# Mutating a minibinder against Helicobacter pylori thymidylate kinase

The target, thymidylate kinase from Helicobacter pylori: MYVVLEGVDGAGKSTQVGLLKDRFKNALVTKEPGGTRMGEHLRHIALNENISELARAFLFLSDRAEHIESVIKPALKEKKLIISDRSLISGMAYSQFSSLELNLLATQSVLPDKIILLLIDKEGLKQRLSHKSLDKIENQGTEKLLTIQQKLKTHAHALKEQFGCEVLELDAQKSVWDLHRQIVAFIECVV

The starting design, a 65-residue minibinder with four helices: MSFYEFVKQRYRDGGDLSEEGLDRALDEAFDEHGITEEDRERFRAALKDAVLNDNPELFREVLRQ

The predicted pose of the binder on its target:
């Protein structure tokens, strides 16, 4: 089963992924970008080199393609539970060039079975961001993250409608334990 | 990194291998992950037992509840 956790920075994804790794000792816990040795090199280039946004998008698509081929597909053949921190949904939300068509090619149409969206409102996101003294900078960062969050929702919903991916939307302001329980119940739910 | 491994690493790297050193490592991990007081009470005893006995199953049992 291929399960992904999605959410903007500050939504608490790393905490939930860590608890799921504790809860499911035999699960393959992975991430994008940088889920492979090659992917770490691609991530480093994409983040540190002065390149076009289109070139950056192709580097992240290449990372995704290698992650699917060398990590996700083999684990699915072994019938493992896979928990990934980010996926193609993040790719499409963070770059206008990372289209669904390009991601279907990069993933070889290997899509998540279950998508978990950690969602946070404007007030909660302000509280979780660092205490910076400049309101203008804080508001610009908050508005960008809220826009990205809306794109995460839109792309997850599109995958549900077109391909039957299951989606769970969660309020990231709930307690860590309440979120963990709902995530586990969603993962363990067999249709 | 699992949450158990994160706590264990902080405890080991903290240089104080007493139970008080473990409680400090737990409090630092809980603070970093924004864990509420209610959830800390739920996790603390099991995490301490898991780290002290090198047995992550003791924490996993709490997560099954």
């Amino acid at each position: 089963m291929y399960v992904v956790l999605e959410g903007v920075d500050g939504a608490g994804k790393s905490t939930q992924v860590g608890l799921l790794k504790d809860r499911f000792k035999n699960a393959l816990v992975t991430k994008e970008p940088g889920g492979t040795r090659m992917g770490e090199h691609l991530r480093h280039i994409a983040l540190n080199e002065n390149i076009s946004e289109l070139a950056r998008a192709f580097l992240f698509l290449s990372d995704r393609a290698e992650h699917i081929e060398s990590v996700i597909k083999p684990a699915l053949k072994e019938k493992k539970l896979i928990i990934s921190d980010r996926s193609l949904i993040s790719g499409m939300a963070y770059s206008q060039f990372s289209s669904l068509e390009l991601n279907l090619l990069a993933t070889q149409s290997v899509l998540p079975d279950k998508i978990i969206l950690l969602l946070i409102d404007k007030e909660g996101l302000k509280q979780r961001l660092s205490h910076k003294s400049l309101d203008k900078i804080e508001n610009q960062g908050t508005e960008k993250l809220l826009t990205i969050q809306q794109k995460l929702k839109t792309h997850a919903h599109a995958l549900k409608e077109q391909f039957g991916c299951e989606v769970l939307e969660l309020d990231a302001q709930k307690s860590v334990w309440d979120l963990h329980r709902q995530i586990v119940a969603f993962i363990e739910c067999v249709v | 990194m699992s949450f158990y491994e994160f706590v264990k690493q902080r405890y080991r790297d903290g240089g104080d291998l007493s139970e008080e050193g473990l409680d400090r490592a737990l409090d630092e991990a809980f603070d970093e992950h924004g864990i509420t007081e209610e959830d800390r009470e739920r996790f603390r005893a099991a995490l301490k037992d898991a780290v002290l006995n090198d047995n992550p199953e003791l924490f996993r049992e709490v997560l099954r509840q």

The site on the target has two main parts. One runs from S14 to K25, mostly along a helix, and sets hydrophobic L19 beside charged K21, D22, R23 and K25. The other runs from S175 to R181 and presents V176 and the broad aromatic ring of W177.

All structures and effects described here come from computation, and binding has not been measured. Each variant is made from the running best and compared with it, beginning with the starting design.

## G34Y

What happens when the glycine in the loop after binder helix 2 becomes tyrosine?

Prediction: The variant ranks far worse. G34 has no steady contact with the target, and with Y34 the binder cannot be placed reliably. Lost contacts do not explain this, though the loop may be sensitive to added bulk.

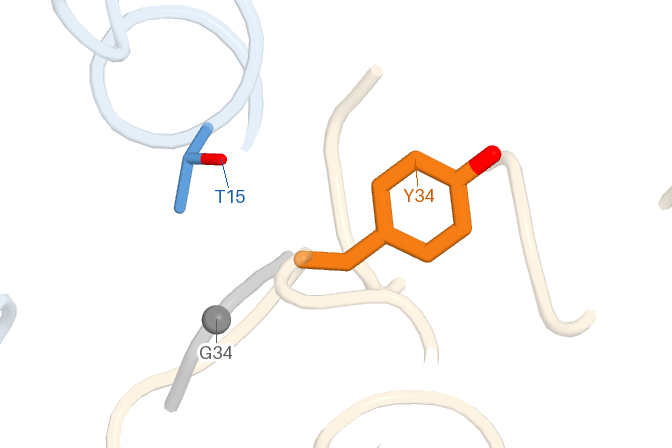
G34Y overlaid on the earlier pose near target T15, with the old residue gray, the new one orange and the target blue. The close-ups each come from a single predicted structure, whose polar contacts are dashed; the text goes by what most predictions agree on, which may be fewer bonds.

## I35R

How does arginine fare in place of the isoleucine in the same loop?

Prediction: The modelled interaction gets much weaker. I35 rests against target V176, a pairing of two hydrophobic side chains, whereas R35 leaves the docking uncertain. A long, charged residue probably suits that spot poorly.

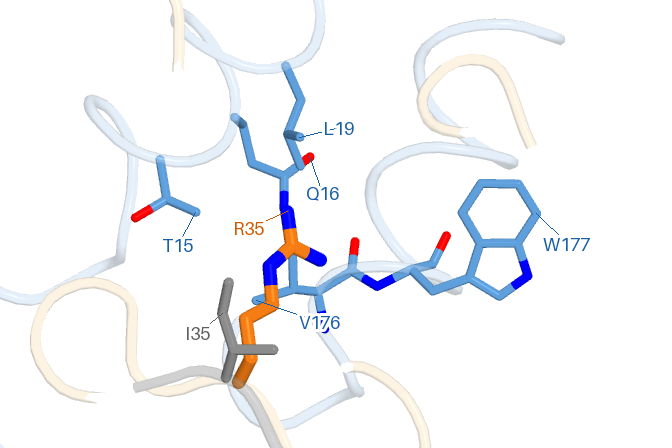
I35R overlaid on the earlier pose, with target L19, V176 and W177.

## E57T

Does it matter if a glutamate in binder helix 4 becomes threonine?

Prediction: The mutation is expected to hurt badly. E57 forms a salt bridge with target K25, which short, neutral threonine cannot reproduce, and no clear binding mode remains. Threonine's lower helix propensity may also contribute.

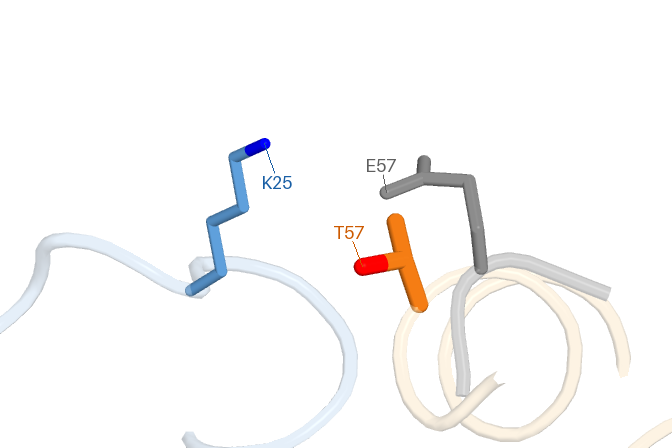
E57T overlaid on the earlier pose, beside target K25.

## I35Y

What if binder loop position 35 takes an aromatic tyrosine?

Prediction: The predicted effect is strongly negative. The arrangement with I35 against target V176 gives way to an ill-defined complex. Arginine and tyrosine both fare poorly here, so size or shape may matter more than charge alone.

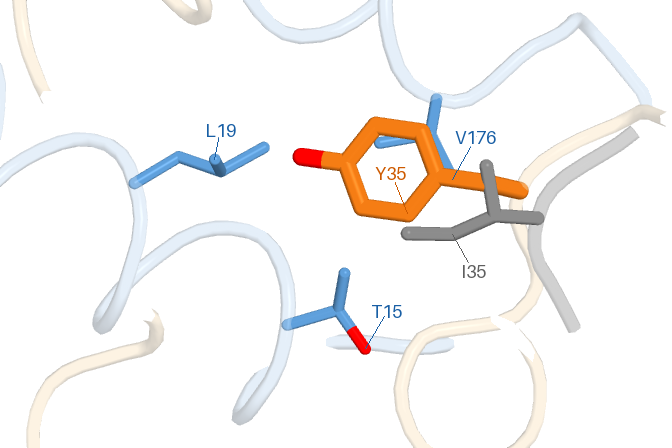
I35Y overlaid on the earlier pose, with target T15, L19 and V176.

## R60Y and R64H

What follows when two arginines in binder helix 4 become tyrosine and histidine?

Prediction: This pair ranks far worse. R60 hydrogen-bonds to the backbone of target D22 and lies along D22, R23 and K25, while R64 leans on target R23 despite their shared charge. H64 might ease that repulsion, but the variant has no dependable placement, and neither mutation can be blamed separately.

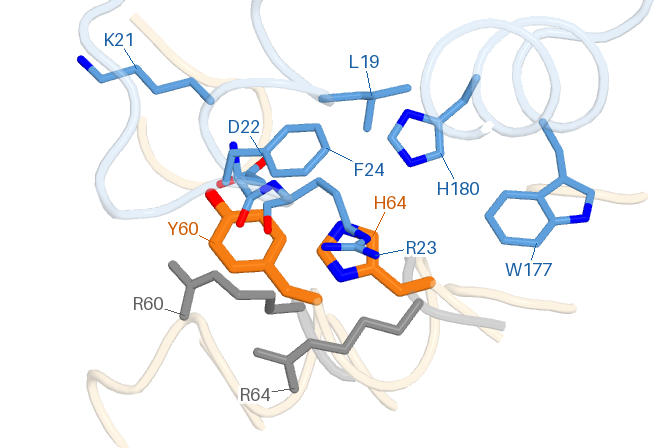
R60Y and R64H overlaid on the earlier pose, with target D22, R23 and W177.

## R60G and Q65I

How does the binder respond to glycine at position 60 and isoleucine at its C-terminus?

Prediction: The modelled interaction weakens sharply. Q65 only grazes target W177 and R181, whereas R60 lies against target D22, R23 and K25. After both changes the docking is unresolved. Glycine removes a side chain and may loosen the helix, but its share of the effect is unknown.

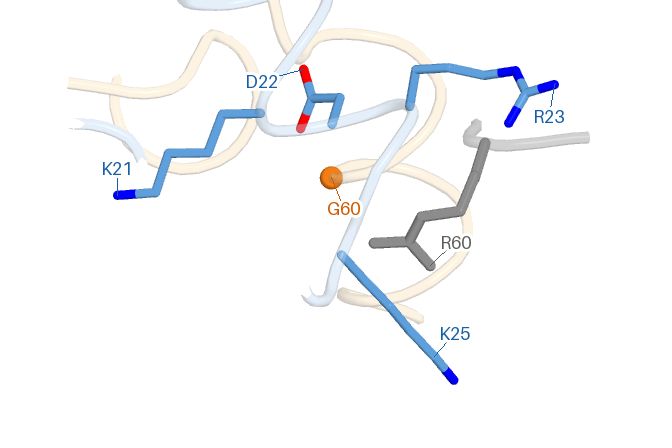
R60G overlaid on the earlier pose, with target D22, R23 and K25.

## R60K

What does lysine, which keeps the positive charge, do at binder position 60?

Prediction: It is expected to hurt greatly. With K60 the binder has no convincing position on the target, so charge alone seems insufficient. Arginine's flat guanidinium group may be needed to reach the backbone of target D22 while packing against its neighbours.

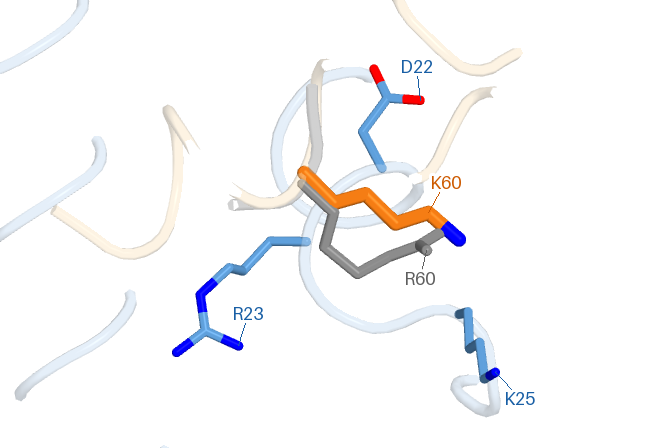
R60K with target D22, R23 and K25.

## S2A and F59L

What comes of pairing alanine near the binder's N-terminus with leucine in helix 4?

Prediction: The variant ranks much worse. S2 touches target K21 and hydrogen-bonds to D22, and F59 covers target L19 and D22. The mutations remove a hydroxyl and an aromatic ring, and either loss could explain why the new interface is undefined.

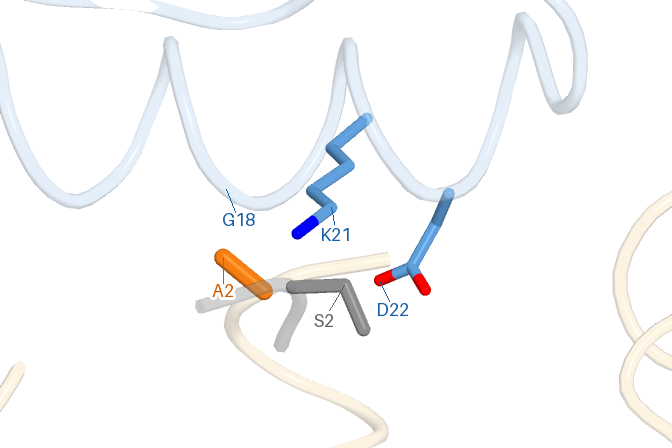
S2A overlaid on the earlier pose, with target G18, K21 and D22.

## F3K and F43W

What if phenylalanines in binder helices 1 and 3 become lysine and tryptophan?

Prediction: A large negative effect is predicted. F3 sits against target L19 and makes backbone hydrogen bonds to G18 and D22, while F43 meets target W177. The variant's contacts cannot be trusted. Lysine may put charge on a hydrophobic patch, or tryptophan may crowd the interface.

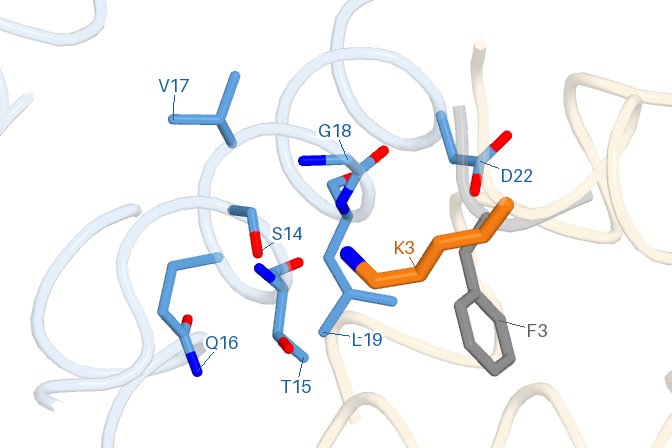
F3K overlaid on the earlier pose, with target G18, L19 and D22.

## F43Y

Does adding one hydroxyl to F43 in binder helix 3 make a difference?

Prediction: The modelled interaction becomes far weaker. F43 packs against target W177, but Y43 yields no settled complex. The hydroxyl may lack room, or may be buried without a hydrogen-bond partner.

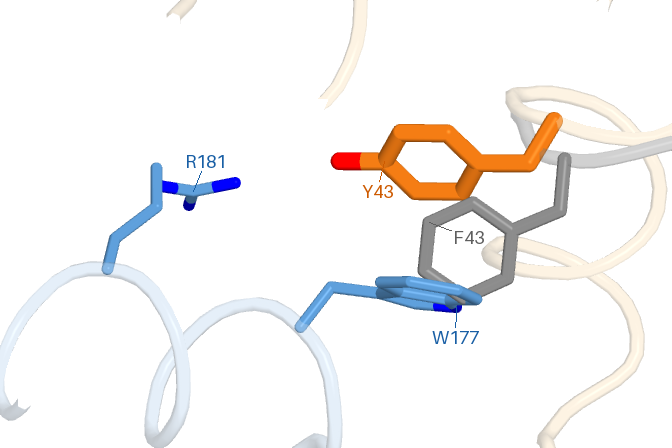
F43Y with target W177 and R181.

## E57P and F59L

How do proline and leucine fare together in binder helix 4?

Prediction: They are expected to hurt severely, and the starting design remains the running best. E57 pairs with target K25 and F59 contacts target L19 and D22, but the variant cannot be positioned with any certainty. Proline may distort the helix. F59L appears in two poor variants, though never alone, so its own effect is unclear.

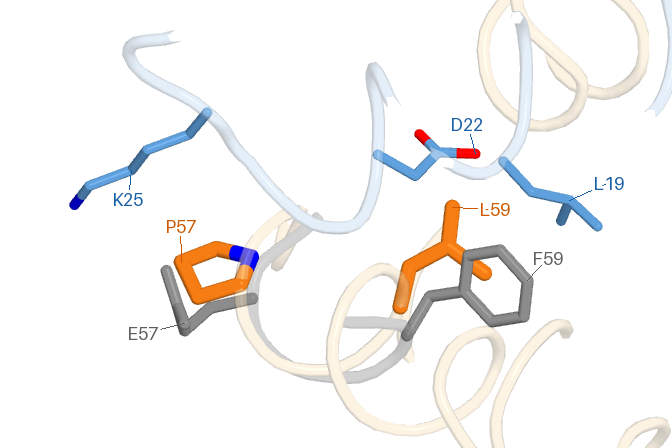
E57P and F59L overlaid on the earlier pose, with target L19, D22 and K25.

## T36S

What happens when the threonine in the loop before binder helix 3 becomes serine?

Prediction: The variant ranks better and becomes the running best, so T36S is carried forward. Both residues merely brush target S175, and the contacts do not explain the gain. Losing a methyl group might let the loop settle more easily.

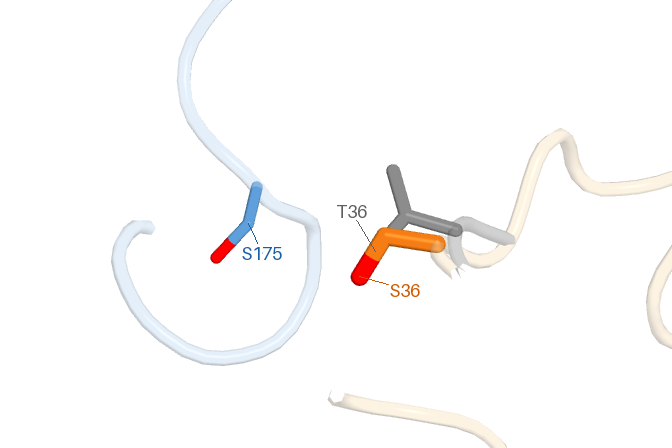
T36S beside target S175.

## R42Y

What does tyrosine do in place of an arginine in binder helix 3?

Prediction: Its predicted effect is strongly negative. R42 lies against target W177, while Y42 leaves the binder's placement in doubt. Arginine can form a cation–π interaction with tryptophan, and the loss of such an attraction is a plausible cause.

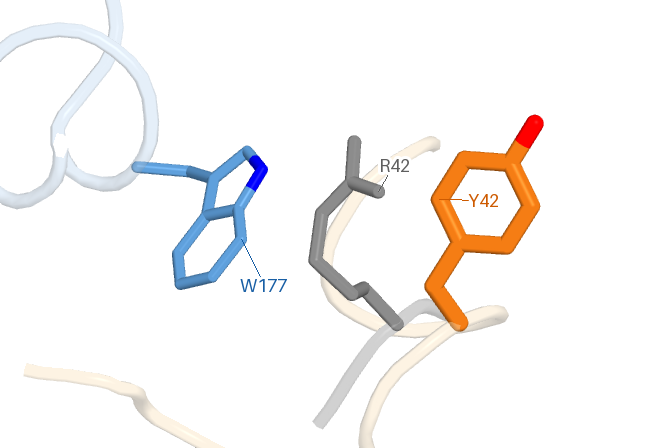
R42Y overlaid on the earlier pose, beside target W177.

## L63W

How does a larger hydrophobic residue, tryptophan, fare near the end of binder helix 4?

Prediction: It ranks far worse than the running best. L63 fits against target D22 and R23, and no reliable arrangement emerges with W63. The rigid indole ring is probably too big for the space.

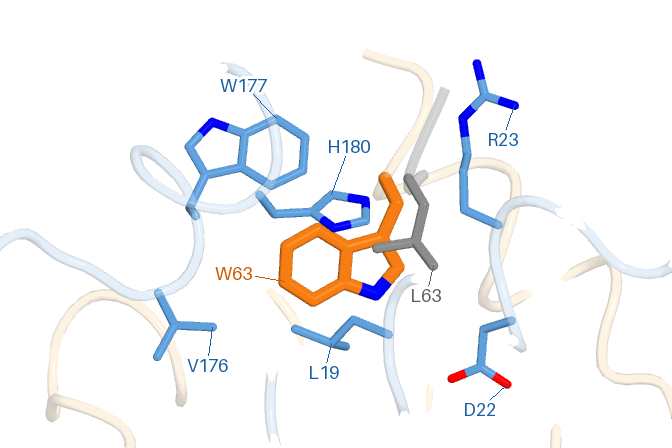
L63W with target L19, D22, R23 and W177.

## G34Y and V62F

What if tyrosine at binder loop position 34 comes with phenylalanine in helix 4?

Prediction: The modelled interaction gets stronger, and both mutations join the running best. G34 hardly reaches target V176, whereas Y34 packs against target R128 and hydrogen-bonds to its backbone. V62 only skims target W177, whereas F62 rests on it. Elsewhere, binder F43 gains packing with target V176, I35 loses it, and D39 stops packing against target W177.

The larger rings plausibly extend the interface. Yet G34Y alone ranks far worse in the starting design, so its effect seems to depend on V62F, T36S or both. Neither new mutation can take sole credit.

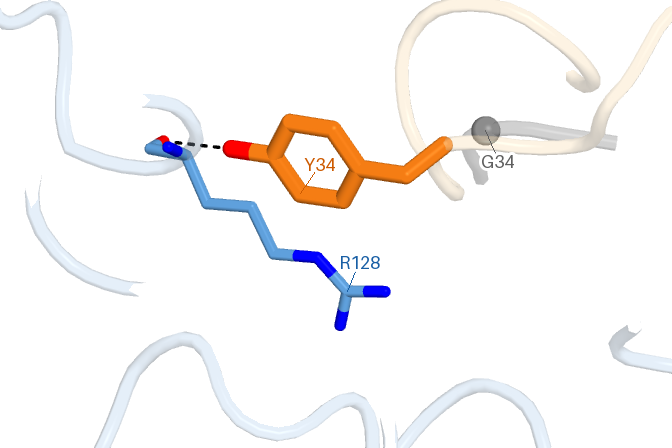
G34Y beside target R128.

## Q9E

Does turning a glutamine in binder helix 1 into negatively charged glutamate matter?

Prediction: The predicted effect is about neutral, and the running best keeps Q9. Neither residue makes a lasting contact with the target, which probably explains why the charge is tolerated.

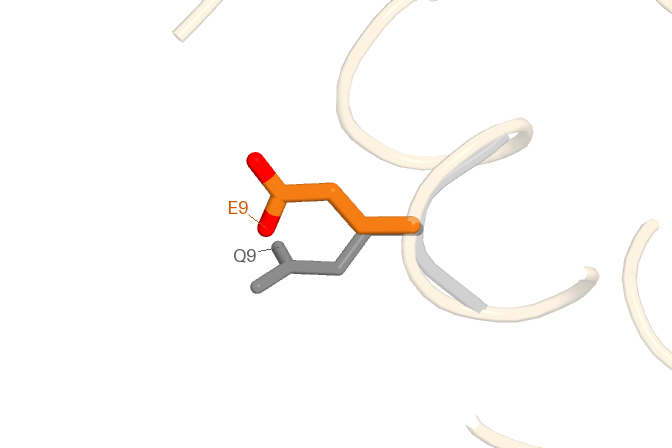
Q9E, with no target residue near enough to draw.

## What the predictions favor

The overall best design carries G34Y, T36S and V62F. It ranks far better than the start, and its interface is predicted with confidence.

Its sequence: MSFYEFVKQRYRDGGDLSEEGLDRALDEAFDEHYISEEDRERFRAALKDAVLNDNPELFREFLRQ

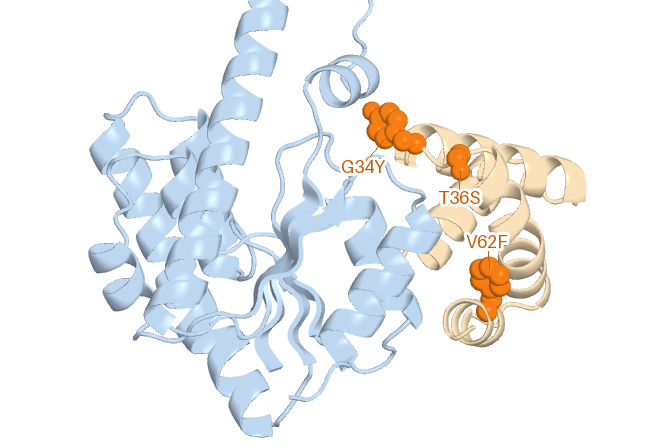
The final complex, with the target pale blue, the binder pale orange and the mutated side chains as orange spheres.

Along the target's T15 to K25 stretch, the predictions favor close packing combined with hydrogen bonds. Binder F3 and F59 supply aromatic rings for target L19, and binder H33 hydrogen-bonds to target T15. Target D22 receives hydrogen bonds from small, polar binder S2, the backbone of F3 and Y4, and R60, where arginine is clearly preferred to lysine.

Around target W177, they favor a binder with arginine at 42, phenylalanine at 43 and 62, and leucine at 63, while binder D39 hydrogen-bonds to the backbone of target V176 and W177. In the binder's loop, serine is preferred at 36, and tyrosine at 34 reaches target R128 in a design that also has S36 and F62.

The predictions disfavor G34Y on its own, tyrosine at binder positions 42 or 43, and tryptophan at 63. They also argue against larger residues at 35 and threonine at 57, although the original contacts of those two positions are absent from the final interface.